Fitting a nanobody to a NifB/NifX family protein

An exposed patch of hydrocarbon beside polar groups poses a double problem: a binder has to cover the greasy side chains while replacing the hydrogen bonds that their neighbours make with water. The site on this target, a NifB/NifX family molybdenum-iron cluster-binding protein from Desulfobacterales, has that character. Isoleucines and leucines from strands and a helix lie next to a glutamate, a lysine and accessible backbone. Every structure and effect here is a prediction, with no binding measurements behind it.

The target sequence is: MRVAVAVWKDRISPVFDVSRDILVLDIENGIITGKHGERFASDNSAHKLTRLAELRVQKLICGAISQPLADMLTSNGIKTLSFIAGGIEEVIAAYLAGNLPNPALSMPGCCSRRRRSRREVGLGRYRKNTWDTGETTNQKDK

The starting nanobody, 114 residues long, is: DVQLQESGGGLVQAGGSLRLSCAASGSIYKFWQVGWWRQAPGKEREFVARIFSNGGINLADSVKGRFTISIDSAENTLALQMNRLKPEDTAVYYCFAQSFRTYWGQGTQVTVSS

Computed backbone of the complex, before any changes:
Amino acid sequence: MRVAVAVWKDRISPVFDVSRDILVLDIENGIITGKHGERFASDNSAHKLTRLAELRVQKLICGAISQPLADMLTSNGIKTLSFIAGGIEEVIAAYLAGNLPNPALSMPGCCSRRRRSRREVGLGRYRKNTWDTGETTNQKDK
Amino acid sequence: DVQLQESGGGLVQAGGSLRLSCAASGSIYKFWQVGWWRQAPGKEREFVARIFSNGGINLADSVKGRFTISIDSAENTLALQMNRLKPEDTAVYYCFAQSFRTYWGQGTQVTVSS
């Protein structure tokens, strides 16, 4: 699986629409098997989409993203995990652990109002990822 | 560079126990995850167990209830307690540690006789 992370210095870039630098990760069975940096030539949305497609990126981890750009990525098979904040290492570690989204690694006020109100009691939703699917207890009734 | 060294492998009868250890040349807590993989003769390497930096633990379904993974912070070592061993657990066991890079040990042989 190939994952791009929008970066600015050692942190997640705050706004993807104006972000130029990405870290491209190859991930197999929850292990990073390769990494390299890439830089967009411009902020143009079509350029960013084309470049991500050329890099065979399947998922983007980023901060804020405009709805038109998010829709373009989704329509082209690129999944987004957006409104993420924090240091790159913290975010990548949480992603590999199946712990994104995570309130501690979310932009202020973005996730508390939509995630916390939908569950009845104590149901973990982000525990489901490809290498953690053997731990299915929280989708069961409790 | 980080160096990992496994120990504690050996020959044991089915139903027995072994404890594997993995010593790291740097602090084990700086990694995002640490764990164990194994490779049986003629098979692909397979996941066994890991601990994430947030304390989360994953175990392969084939070892749940029998294996326990832990970190000894005083000794800076990763441990795998293997109980109720079966012939199917016979493999070379590899320690791994990951940050941006993945580090592997050289492996330790575990052989479970019937």

Numbering runs sequentially along each chain and follows no antibody scheme. Replacements are always in the binder, and each trial starts from the working design, the best one so far.

Trial 1 makes Q33T, and predicted binding is much weaker. The binder's Q33, in CDR1, hydrogen bonds to the backbone of target G30, whereas the threonine variant has no reliable placement on the target. The shorter side chain probably cannot reach that backbone.

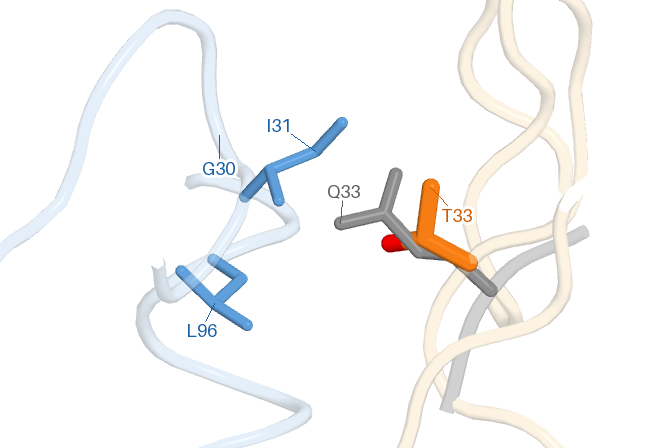
Q33T near target G30, I31 and L96, with the old side chain gray, the new one orange and target residues blue. In every panel, a dashed line is a polar contact in that particular model; a bond that most other predictions lack is treated as absent in the text.

In trial 2, F52L/Q98W ranks far lower. The binder's F52, in CDR2, rests on target L96 and A97. Its Q98, in CDR3, lies against target I31 and I32 and hydrogen bonds to the I32 backbone. The variant's pose is uncertain. A bulky tryptophan may be a poor substitute for that amide, though either replacement could be responsible.

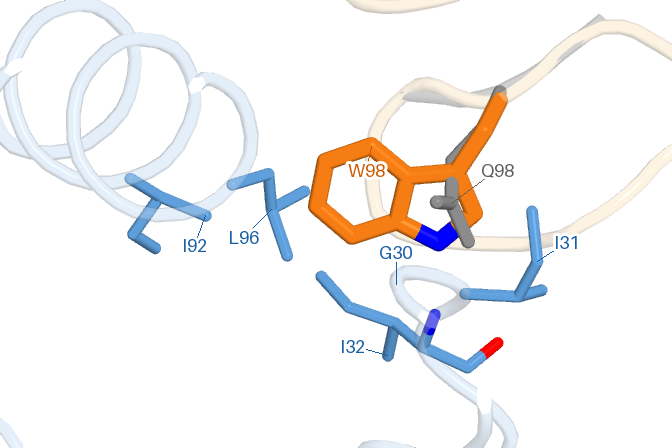
Q98W laid onto the earlier pose, near target I31, I32 and I92.

With W32T/N54M in trial 3, predicted affinity falls. The binder's W32 spreads across target I32, E89, I92, A93 and L96, while its N54 only brushes A97 and N99. No dependable complex emerges, and losing the broad indole ring is the likelier cause.

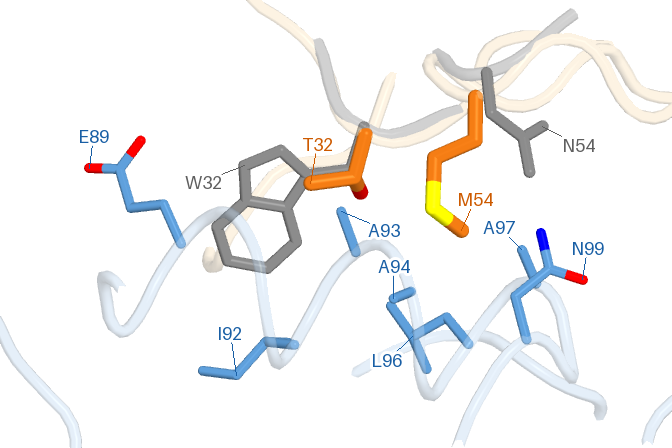
W32T/N54M laid onto the earlier pose, near target I92, A93, L96 and A97.

Trial 4, Q33V, is predicted to bind far more weakly, again without a settled pose. Valine cannot make glutamine's side-chain bond to target G30. Both short, branched residues fare badly here, which suggests that a hydroxyl is not enough and reach matters.

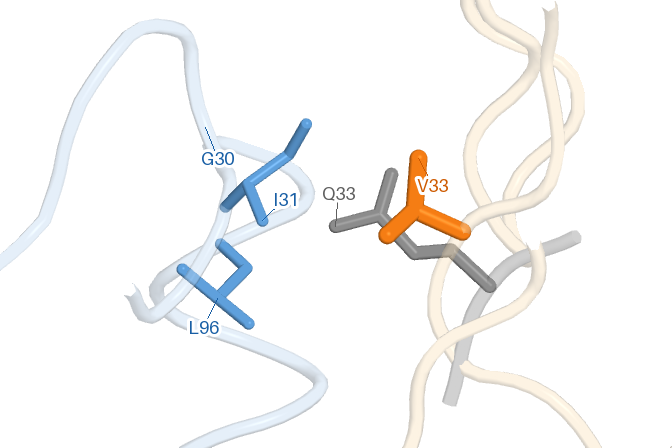
Q33V near target G30, I31 and L96.

For F100A/T102I, trial 5, predicted affinity decreases sharply. In the binder's CDR3, F100 sits among target L23, K35, I88, E89 and I92, and T102 hydrogen bonds to the I32 backbone. The variant cannot be placed with confidence. Removing a ring and a hydroxyl together plausibly costs both grips.

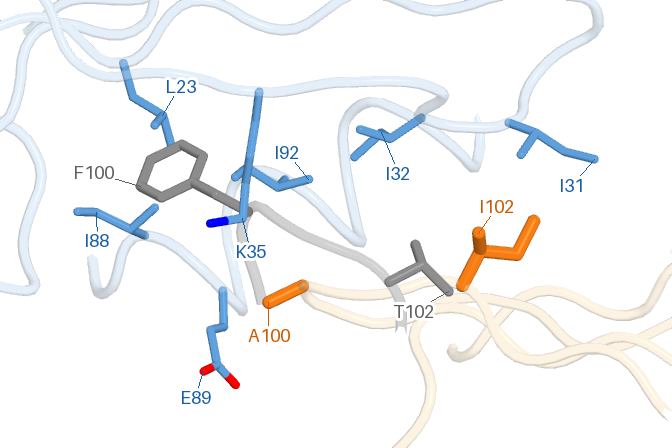
F100A/T102I near target L23, I32, I88 and I92.

Trial 6 introduces R50F/N58K in CDR2 and ranks lower. The binder's R50 only grazes target N29 and G30, and its N58 has no consistent partner. Such slight contacts do not explain why the pose becomes uncertain.

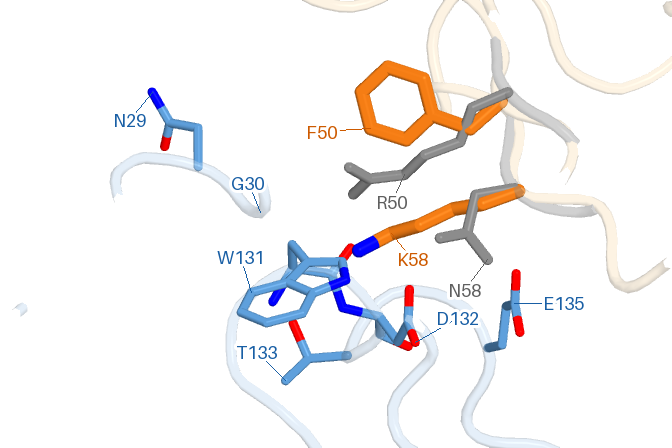
R50F/N58K laid onto the earlier pose, near target N29 and G30.

F52I/T102N, in trial 7, leaves predicted binding about the same. The binder's N102 preserves the bond to the target I32 backbone, but I52 leaves the helix and merely skims L123 in the target's C-terminal tail. As the pose shifts, binder Y29 gains backbone bonds to target L123 and G124, while binder W32 and W37 lose target I32 and N29, respectively. Gains and losses may cancel, and the starting sequence remains the working design.

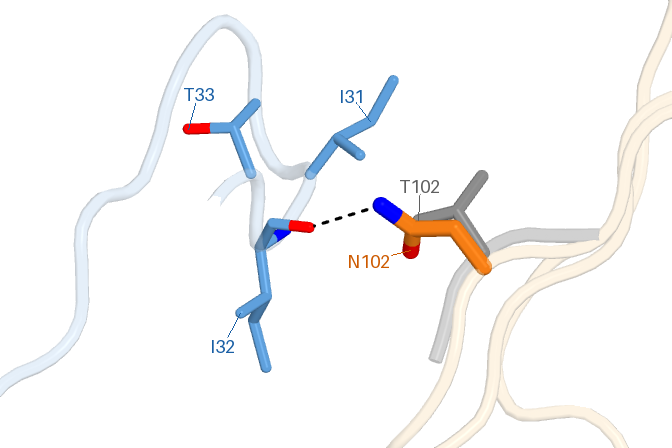
T102N near target I31, I32 and T33, with the old binder laid onto the new pose.

Trial 8 makes S53G/F100W, and predicted affinity rises. The binder's W100 keeps phenylalanine's neighbours and adds a hydrogen bond to target E89. An indole seems suited to this spot, offering both a hydrophobic face and an NH donor. Binder position 53 stays marginal, moving from target A93 toward R125 and Y126. The pose also shifts, bringing binder Y29 against target L123 and binder W104 against target I31, so the credit cannot be divided. Both replacements enter the working design.

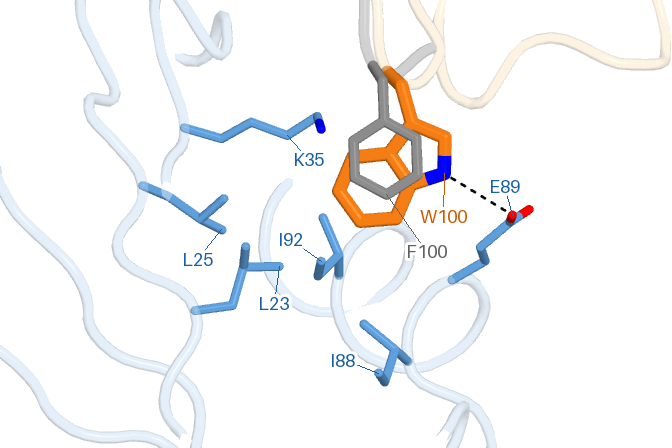
F100W near target L23, I88, E89 and I92, with the old binder laid onto the new pose.

With S99R alone in trial 9, predicted binding is stronger. The binder's serine has no lasting contact, whereas arginine forms a salt bridge with target E89. Length and positive charge probably account for the gain, although a shift in pose also sets binder I51 and I71 against target W131. R99 is carried forward.

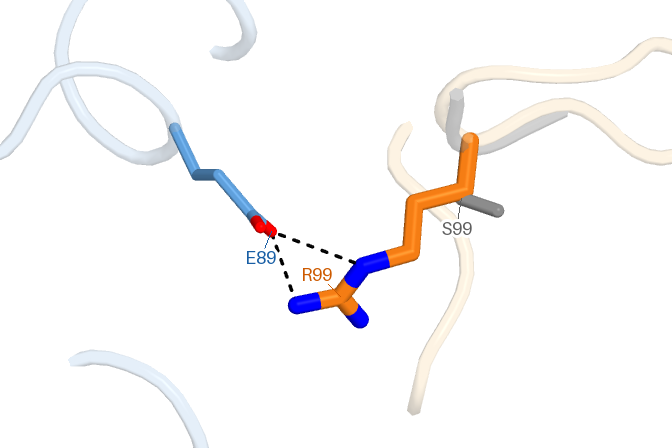
S99R beside target E89, with the old binder laid onto the new pose.

Trial 10, F52I/G55R, is predicted to bind more weakly. The binder's I52 still meets target L96 and A97, while position 55 trades a faint touch on T137 for equally faint ones on R125, Y126 and R127, where like charges may repel. The shifted binder gains tail contacts at G124 and Y126, but loses those with W131 and the bond from its R50 to the target N29 backbone.

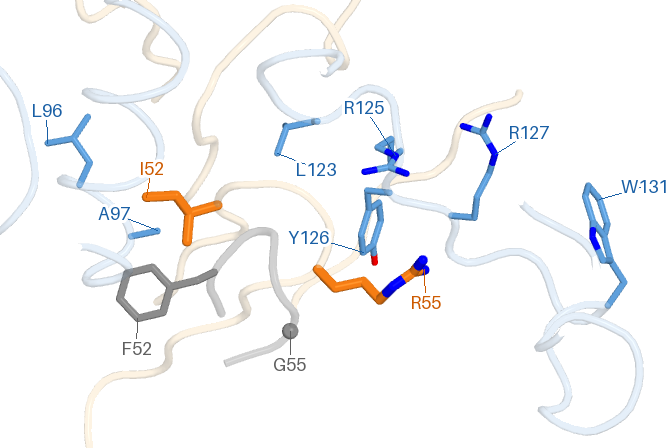
F52I/G55R near target L96, A97, R125 and R127.

F96L, in trial 11, ranks about level and is not adopted. Either side chain at this binder CDR3 position lies against target I31, so the contact appears to need hydrocarbon without requiring a ring.

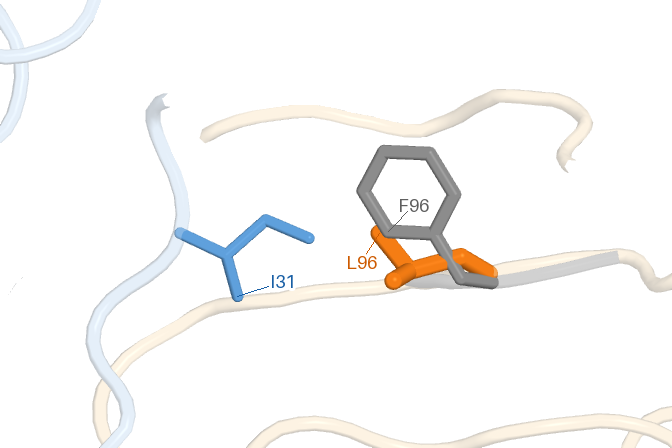
F96L beside target I31, with the old binder laid onto the new pose.

In trial 12, F52L/G53A, predicted affinity decreases. The binder's L52 keeps target A97 but lets go of L96, and A53 meets target G122 where glycine brushed W131. Binder W32 also loses target L96, R50 loses its bond to target N29, and I51 leaves target W131. New tail contacts from binder Y29 apparently do not make up for this.

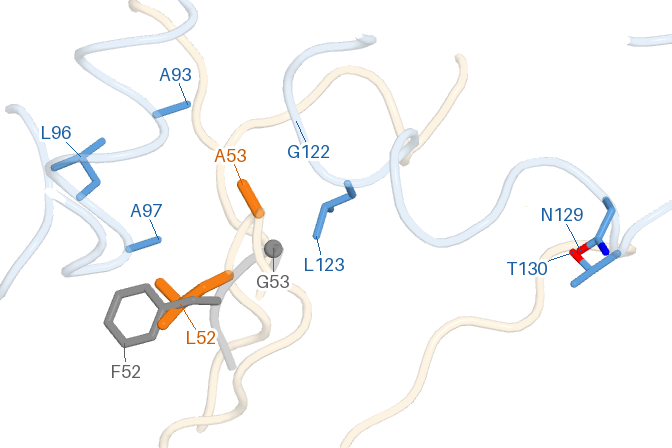
F52L/G53A near target L96, A97 and G122.

Trial 13 combines G53S/T102L and ranks higher. The binder's restored S53 makes fuller contact with target W131. Its T102 rests on target I31 in the working design, and leucine offers that neighbour more hydrocarbon. Either could help, even as the shifted pose parts binder I51 from target W131 and binder Q98 from target I31. The pair joins the working design.

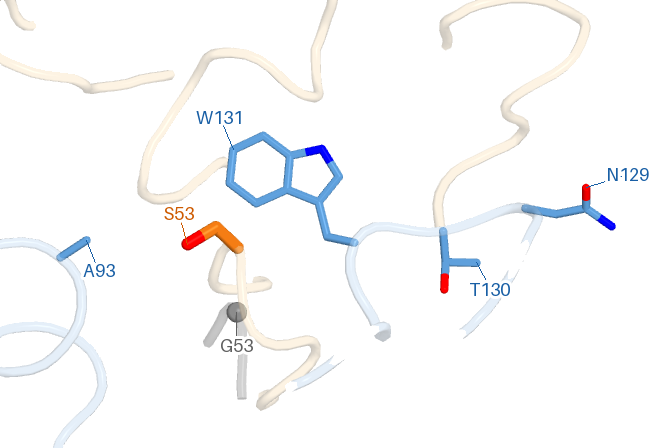
G53S near target A93, T130 and W131.

Predicted affinity is essentially unchanged by Y29R/G56T in trial 14. The binder's Y29, in CDR1, lies against target T130 and W131, while arginine finds no regular partner. Binder T56 gains only a glancing contact with target A97 as the pose moves. The tyrosine's tail contacts seem dispensable, but neither replacement is kept.

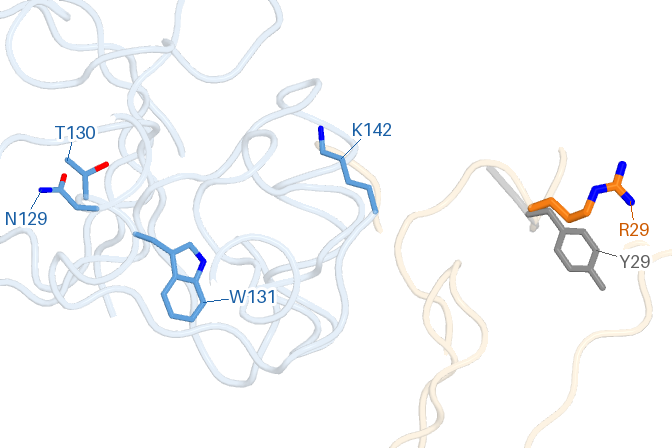
Y29R near target T130 and W131.

Trial 15 makes I28L/R50W/L102S, and predicted affinity falls steeply. Binder position 28 loses a faint contact with target W131. The binder's W50 leans on target G30 and I31 in place of arginine's bond to the N29 backbone, and S102 scarcely reaches I31 and I32. In the shifted pose, binder W104 meets target I31, but binder Q98 loses both its packing and its bond with target I32. The lost backbone bonds may outweigh the added aromatic contact.

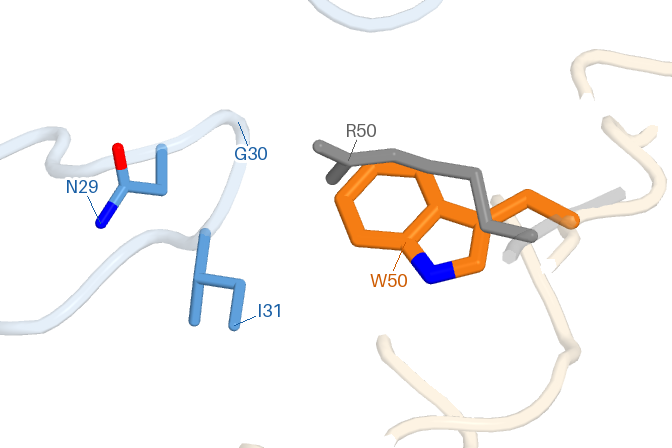
R50W near target N29, G30 and I31.

N54Y/W100D/L102Y, trial 16, ranks far lower and yields no trustworthy pose. The binder's N54 is peripheral, but W100 covers the hydrophobic patch and L102 contacts target I31. Aspartate at 100 would remove the ring and put a negative charge near target E89. That is a plausible cause, although the tyrosines may contribute.

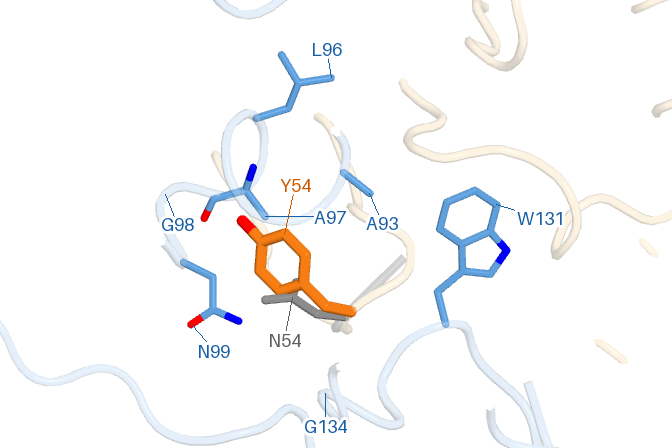
N54Y laid onto the earlier pose, near target L96, A97 and N99.

Trial 17, Y29R/F96L/R101G, is predicted to bind more tightly. The binder's R29 gives up target T130 and W131, its L96 keeps target I31, and position 101 has no stable contact before or after. The pose shifts, and the backbone of binder W100 gains a hydrogen bond to target K35. Glycine may let CDR3 bend into that bond, but it is never tested alone. All three replacements are kept.

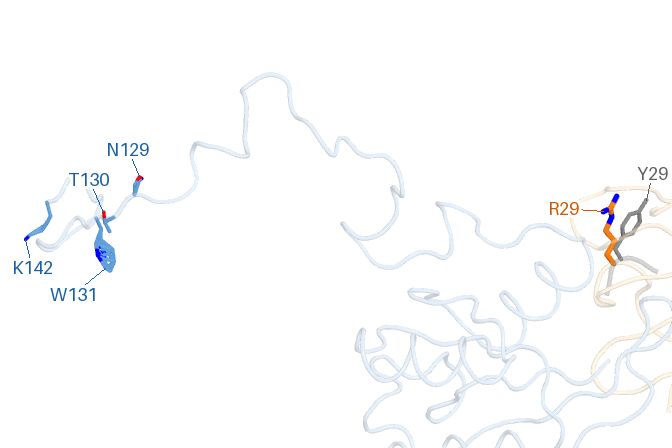
Y29R near target N129, T130 and W131.

This is the best design overall. It carries Y29R/F96L/S99R/F100W/R101G/T102L, has a confidently modelled interface and ranks far higher than the start.

Its sequence is: DVQLQESGGGLVQAGGSLRLSCAASGSIRKFWQVGWWRQAPGKEREFVARIFSNGGINLADSVKGRFTISIDSAENTLALQMNRLKPEDTAVYYCLAQRWGLYWGQGTQVTVSS

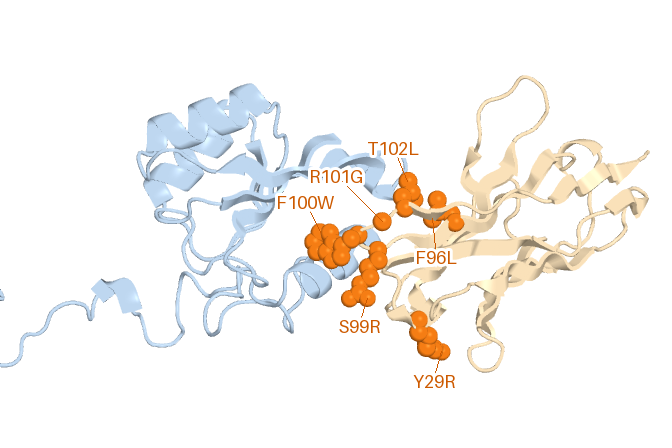
The final complex, with the target pale blue, the binder pale orange and side chains that differ from the start as orange spheres.

The predictions favor broad aromatic rings over the target's hydrophobic patch: binder W32 across I32, I92, A93 and L96, binder W100 among L23, I88 and I92, and, less decisively, binder F52 on L96 and A97. Target I31 takes hydrophobic company from framework W37 and from binder positions 96 and 102, where leucines serve. Around this core, the favored polar residues are long enough to reach specific partners. Binder Q33, R50 and Q98 bond to the target backbone at G30, N29/G30 and I32, respectively, while binder R99 and W100 engage target E89.

The same predictions argue against short, branched residues at binder position 33 and, with less certainty because those replacements come in groups, against shrinking 32 or 100, placing an acid near target E89, or exchanging the polar side chains at 50 and 98 for aromatics. Contacts with the target's tail come and go, and the final design holds none steadily, so they look like a poor foundation for a binder.